The target was a DNA-directed RNA polymerase sigma-70 factor from Ktedonobacterales, possibly a single domain of it.

Target sequence: MLNSADEISPTDHGEMFRCYGPPIFTYLRLHASSREEAEDLTLDVFTAALGNPQLLTWSGPRQLGWLRRVAANKLTDSYRRANRRPAMALDQFAEILFDENDPVLVAQHREDYSQLHQHIQQLSPLQQQLLRLRYGHGLHTAEIAELLNKNEPAVRQMLSRTISLLRTMYNIPSTRNSKGERA

Starting minibinder: DKEFREKMKELVEAIKEVKKKFREKGESPDKLYPEITELAKSFFKNDNSEQAYSILKFLLSVALGILP

Predicted structure:
Amino acid sequence: MLNSADEISPTDHGEMFRCYGPPIFTYLRLHASSREEAEDLTLDVFTAALGNPQLLTWSGPRQLGWLRRVAANKLTDSYRRANRRPAMALDQFAEILFDENDPVLVAQHREDYSQLHQHIQQLSPLQQQLLRLRYGHGLHTAEIAELLNKNEPAVRQMLSRTISLLRTMYNIPSTRNSKGERA
Amino acid sequence: DKEFREKMKELVEAIKEVKKKFREKGESPDKLYPEITELAKSFFKNDNSEQAYSILKFLLSVALGILP
């Protein structure tokens, strides 16, 4: 509501890039695999903005919302173009998934990593993205929430449900219940 | 318009290639600035509008990694 906010309401691309460049770059830097990738994705986002002439006619919040959606889509495309997902630390992820910190038991579960990978691939695209962001890129739930435009409790709940689903899929024989011995 | 948009796309791709070359050689980012500035000047040499200047400054800020 300040006069300066009215003055930065962009009517041309130069003002738009100056106004929204920093927040879009900050968003991309938190989620890209490197600072250089974040820079390249930022350039791509604002190049896409040049291709949307209606963008300049929208309100500031709508402009920013659109730019963040484009940025999120380009992050996803960047992961796909690499033809290799950022590697999750499967041994550390297995420790979380199976609640184990015994080195002998962790080593025994490494033989099952292909099964774990296959179960991950059966998850929805959103669930797989959550795992990659959390365990592949090391983002905390607050950062994931910002990236996905969700609140942090929702991200925590979605991750918790994803982990529970993987435990069920991977531990089909573990339907024999040991609830009284949860560690 | 369309011609400006296509020039911007070409410039962005050229900037990315220069950045990739400097990264692969391990060269200092300080040497990156003159090369990108020269590219941008060639793309805008006959366009002195305030919009072109503002976009150039933004592209340089991103390419040099000096955005906050």
């Amino acid at each position: 509501m300040l006069n300066s906010a009215d003055e930065i309401s962009p009517t041309d691309h130069g003002e738009m890039f100056r106004c929204y460049g920093p927040p879009i770059f900050t968003y991309l830097r938190l989620h890209a695999s490197s600072r250089e990738e974040a820079e390249d994705l930022t350039l791509d986002v604002f190049t896409a903005a040049l291709g949307n002439p209606q963008l300049l006619t929208w309100s500031g919040p709508r402009q920013l919302g659109w730019l963040r959606r484009v940025a999120a889509n380009k992050l996803t495309d960047s992961y796909r173009r690499a033809n290799r997902r950022p590697a999750m630390a499967l041994d550390q992820f297995a420790e979380i998934l199976f609640d184990e910190n015994d080195p002998v038991l962790v080593a025994q579960h490494r033989e099952d990593y292909s099964q774990l990978h296959q179960h991950i691939q059966q998850l929805s695209p959103l669930q797989q993205q959550l795992l990659r962001l959390r365990y592949g890129h090391g983002l905390h739930t607050a950062e994931i929430a910002e990236l996905l435009n969700k609140n942090e409790p929702a991200v925590r709940q979605m991750l918790s449900r994803t982990i529970s689903l993987l435990r069920t899929m991977y531990n089909i024989p573990s339907t024999r219940n040991s609830k009284g011995e949860r560690a | 318009d369309k011609e400006f948009r296509e020039k911007m796309k070409e410039l962005v791709e050229a900037i990315k290639e220069v950045k990739k070359k400097f990264r692969e050689k391990g060269e200092s980012p300080d040497k990156l600035y003159p090369e990108i500035t020269e590219l941008a000047k060639s793309f805008f040499k006959n366009d002195n509008s305030e919009q072109a200047y503002s976009i150039l400054k933004f592209l340089l800020s991103v390419a040099l990694g000096i955005l906050p």

Every structure and outcome described here was computed, with designs judged at their predicted interface, and nothing was measured.

The first mutant combined K19->Y in the binder's first helix with G65->Y in its terminal loop, and it ranked far worse than the starting design. K19 had formed salt bridges with the target's E39 and D40, while G65 had made a backbone hydrogen bond to the target's R35. The mutant could not be placed reliably, and the blame could not be divided between lost charge and added bulk.

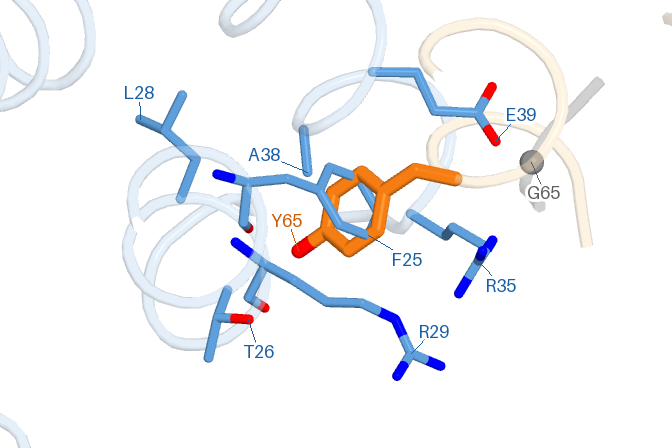
G65->Y is overlaid on the earlier pose near target R35 and E39, with the old side chain gray, the new one orange and target residues blue. These views use one predicted model apiece and draw its polar contacts as dashes; a bond that most other predictions lack is treated as absent in the text.

L67->I, in the same loop, left predicted binding essentially unchanged. Both side chains rested against the target's F25, which apparently accepted either branching pattern. The starting design remained the incumbent.

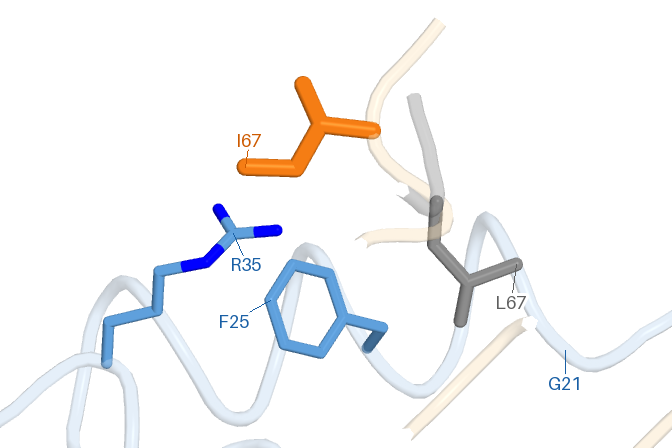
L67->I is shown with target G21, F25 and R35.

K19->D ranked far worse. It put a negative charge where lysine had paired with the target's acidic E39 and D40. No trustworthy pose emerged, but repulsion in place of attraction was the likely cause.

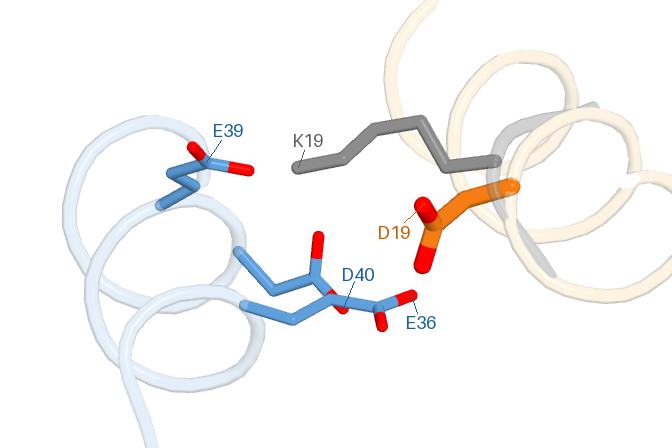
K19->D is overlaid on the earlier pose beside target E36, E39 and D40.

G65->E was computed to be unfavorable. The glycine's backbone bond to target R35 could not be checked, because this pose too was uncertain. Glycine allows tight turns and close approaches, so any larger residue may have been hard to fit.

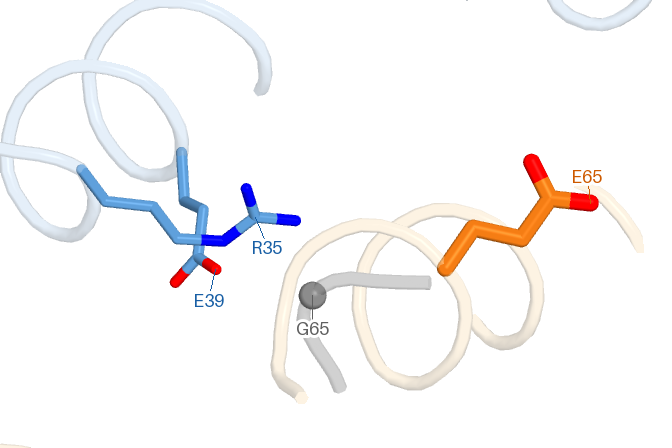
G65->E is overlaid on the earlier pose near target R35 and E39.

With I66->L, the ranking hardly moved. The loop isoleucine had only grazed target R35, and leucine made no lasting contact. Elsewhere, binder F4 reached target L50 and binder L67 gained a backbone hydrogen bond to R35, without net benefit.

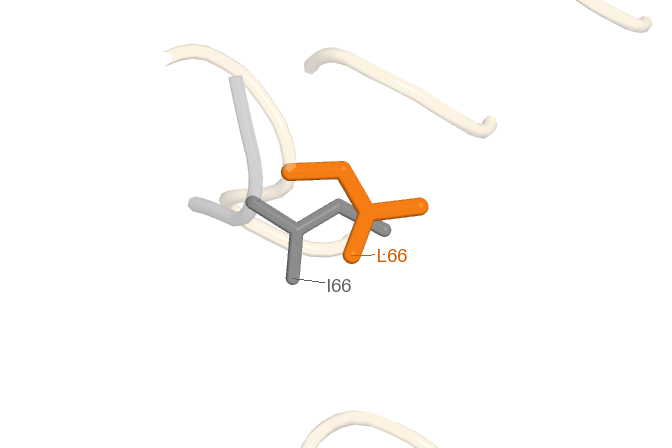
I66->L is shown with no target residue close enough to draw.

R5->S, in the first helix, was computed to be neutral. Serine still touched the target's L50, suggesting that arginine's length and charge mattered little. Binder L59 settled against target L43, while binder P68 left target P22.

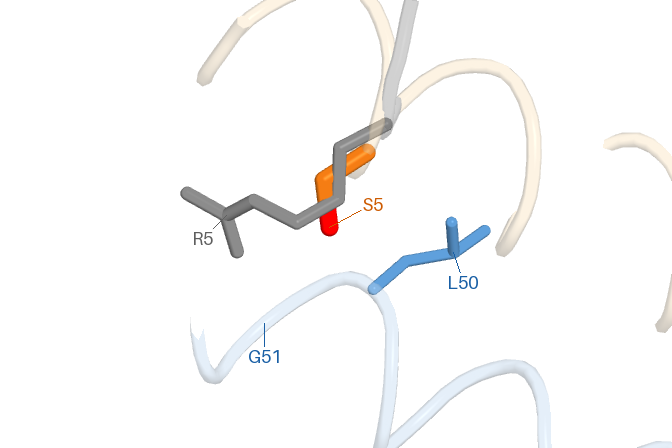
R5->S is shown with target L50 and G51.

The pair Q51->E and L59->I, both in the third helix, was predicted to boost binding and became the incumbent. Glutamine had hydrogen-bonded to the target's H13. Glutamate kept that bond, added one to the H13 backbone and lay against target D12, despite their like charges. Isoleucine met target L43, which leucine had only brushed, and binder P68 lost touch with target P22. Either replacement, or both, could have supplied the gain.

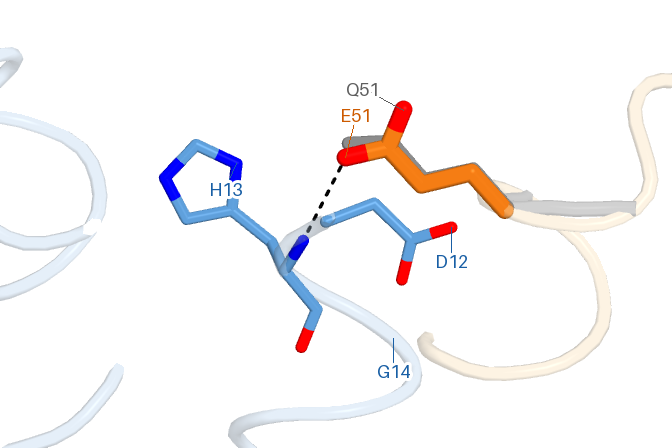
Q51->E is shown with target D12, H13 and G14.

F58->M was predicted to diminish binding sharply. In the third helix, phenylalanine had nestled against the target's F17, G21 and F46, and methionine reached only F17 and F46. Binder V62 and L67 picked up F17, but I55 lost it, and E51 lost its bond to the target's H13 backbone. A flat ring probably filled the space over the glycine better than a flexible chain could.

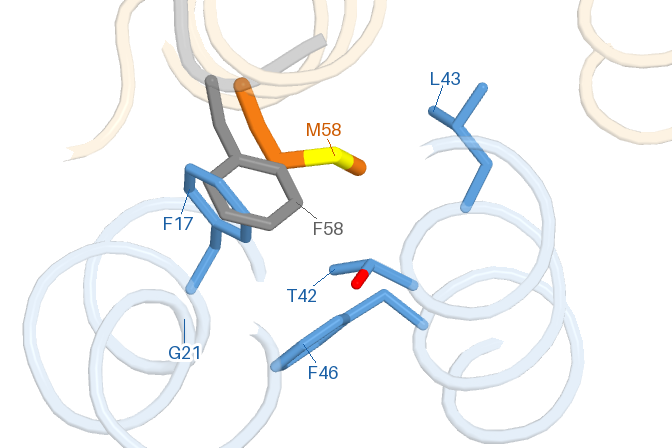
F58->M is shown among target F17, G21, T42, L43 and F46.

A mutant carrying R23->I and E51->Q ranked far below the incumbent. R23, in the first helix, had formed a salt bridge with target E36, and E51 had held target H13. The new complex had no dependable pose. Since the starting design had docked with glutamine at 51, suspicion fell on losing the arginine, although that replacement was never tested alone.

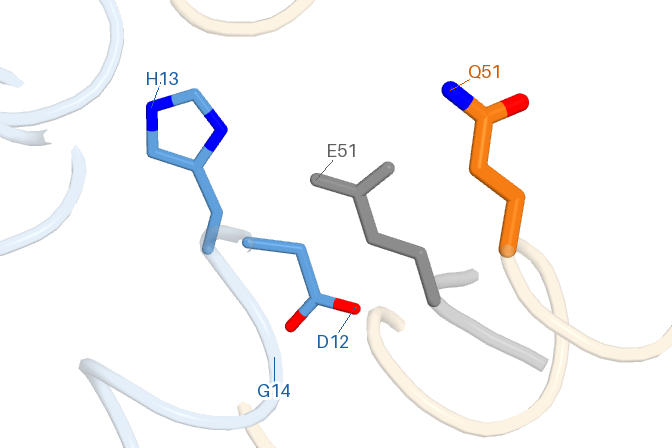
E51->Q is overlaid on the earlier pose near target D12, H13 and G14.

K19->R ranked better and was carried forward. Arginine preserved lysine's salt bridges to the target's E39 and D40, lay along E39 and hydrogen-bonded to the backbone of E36. Its broad guanidinium group can donate hydrogen bonds in several directions, which plausibly suited this acidic cluster, just as aspartate's opposite charge had not.

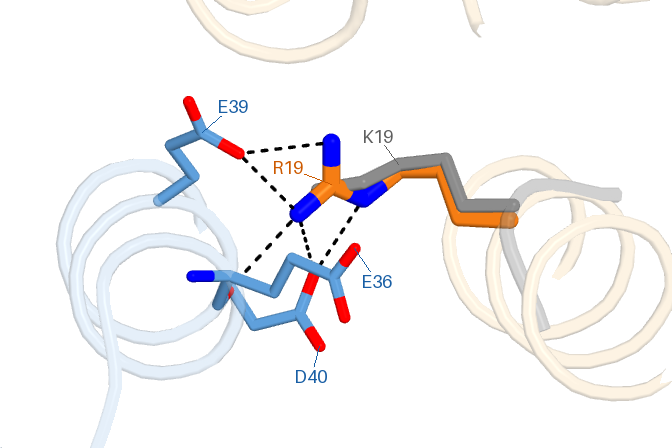
K19->R is shown with target E36, E39 and D40.

E51->K was computed to be strongly unfavorable. Lysine still touched target D12 but lost glutamate's hydrogen bonds to H13, and a new bond from binder R5 to the target's L50 backbone did not compensate. Charge alone would have favored lysine beside D12. What seemed to matter more was accepting hydrogen bonds, which glutamate and glutamine can do and the lysine side chain cannot.

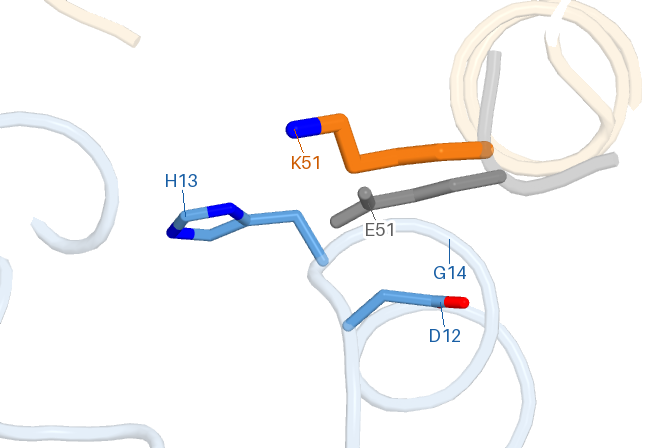
E51->K is shown near target D12, H13 and G14, with the old binder overlaid on the new pose.

The replacement K16->R, in the first helix, was predicted to diminish binding. Arginine kept the salt bridge to target D44 but gave up lysine's contact with D40. Binder E13 also moved out of its like-charge encounter with D44, to no avail. The swap that had helped at 19 thus hurt here, perhaps because the slimmer lysine fitted better between the aspartates.

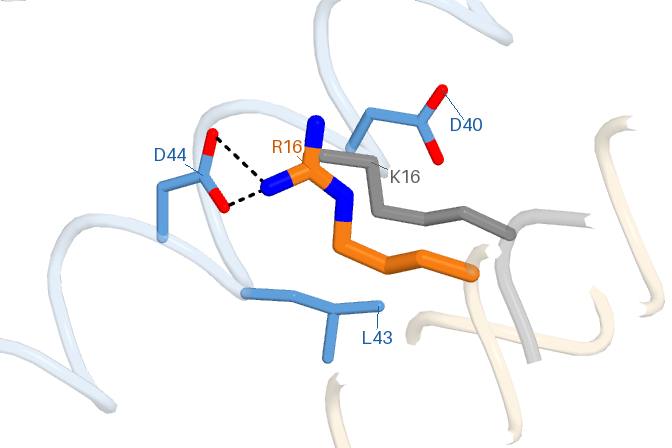
K16->R is shown with target D40, L43 and D44.

Together, E51->K and F58->M ranked far worse, as each had separately. Lysine made no stable target contact, and methionine again missed target G21. Binder S61 and V62 touched target F17, but I55 lost F17 and I59 lost target L43. Neither replacement rescued the other.

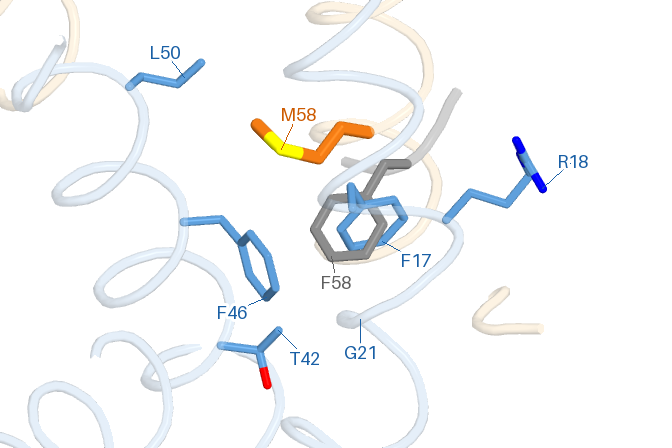
F58->M is shown with target F17, G21, F46 and their neighbors.

For L67->W, the predictions showed no real difference. Tryptophan traded leucine's contact with target F25 for G21 and P22. The residue's own backbone bond to target R35 survived, while that of binder G65 disappeared. The loop seemed to exchange one set of contacts for another of similar worth, and leucine stayed.

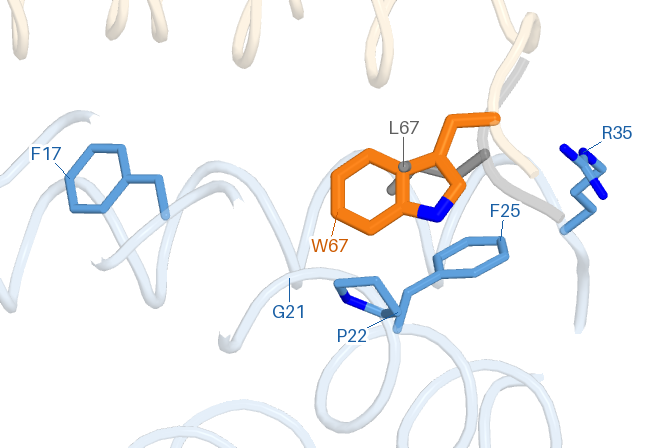
L67->W is shown with target F17, G21, P22, F25 and R35.

S54->N, in the third helix, ranked level with the incumbent. Both small polar residues sat against the target's G14, and the amide found no new partner.

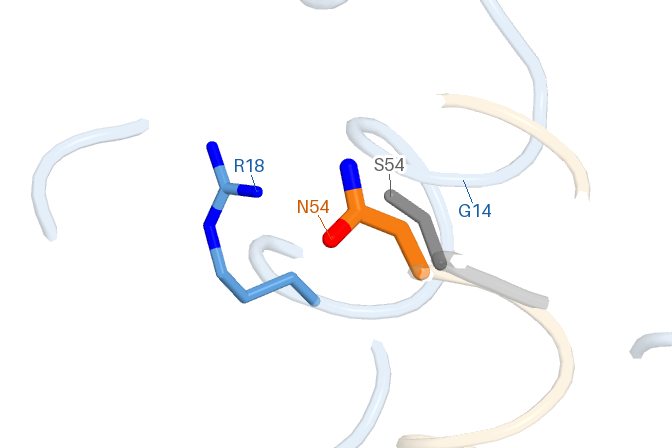
S54->N is shown with target G14 and R18.

V12->T, in the first helix, likewise had little computed effect. Threonine, shaped much like valine, kept the contact with target L43 and added a hydrogen bond to target T47. The cost of taking a hydroxyl out of water may have offset that bond, and valine was retained.

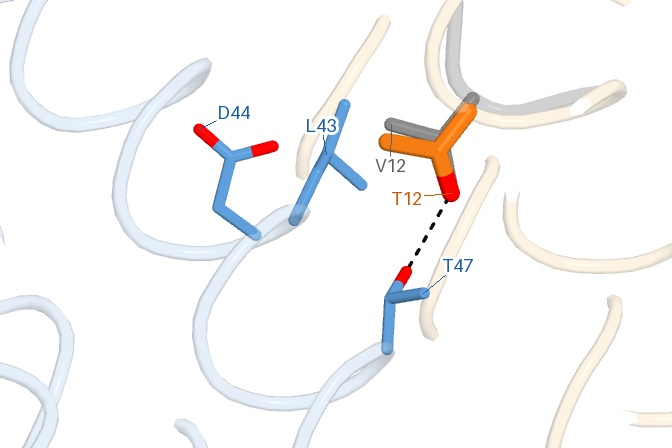
V12->T is shown with target L43, D44 and T47.

M8->F was predicted to boost binding and was kept. From the first helix, methionine had touched only the target's L50, whereas phenylalanine spanned F17, T47 and L50. Binder E51 lost one of its bonds to target H13, and I59 slipped off target L43, but the wider nonpolar contact apparently outweighed those losses. As at 58, a ring beside target F17 did better than methionine.

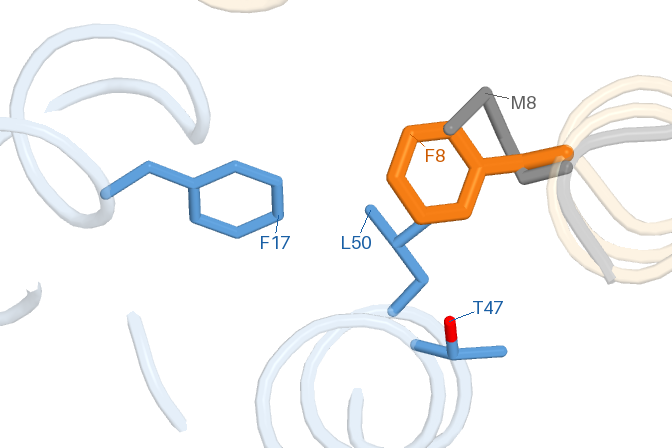
M8->F is shown with target F17, T47 and L50.

That mutant was the best overall. Carrying M8->F, K19->R, Q51->E and L59->I, it ranked far better than the starting design, and its interface was predicted with confidence.

Final sequence: DKEFREKFKELVEAIKEVRKKFREKGESPDKLYPEITELAKSFFKNDNSEEAYSILKFILSVALGILP

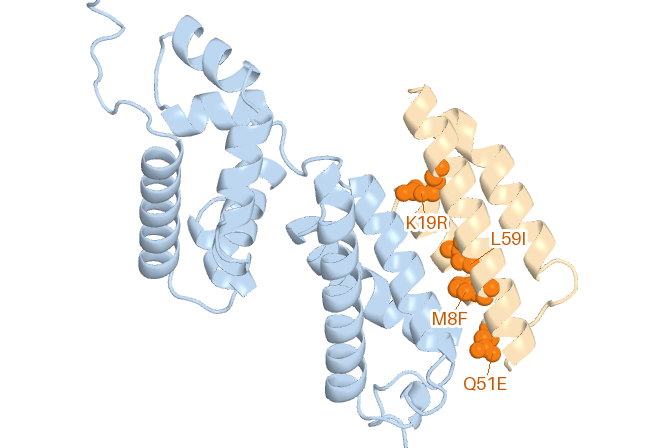
The final complex is shown with the target pale blue, the binder pale orange and the side chains that differ from the start as orange spheres.

Against this target, the predictions favored a nonpolar core flanked by well-placed polar groups. Phenylalanines at binder positions 8 and 58 covered the target's F17, G21, F46 and L50, with V12, I55 and V62 adding contacts around F17 and L43. The target's acidic stretch from E36 to D44 favored positive residues: lysine at binder position 16, arginine at 19 and probably arginine at 23. At the other flank, binder position 51 did best with a hydrogen-bond acceptor for target H13, and glycine was the safest choice at 65, beside target R35.

Binder positions 5, 12, 54, 66 and 67 tolerated the replacements tried, without gain. The predictions argued against aspartate at 19, arginine at 16, lysine at 51, methionine at 58 and glutamate at 65, and against choosing a residue by charge alone without considering its shape and hydrogen bonds.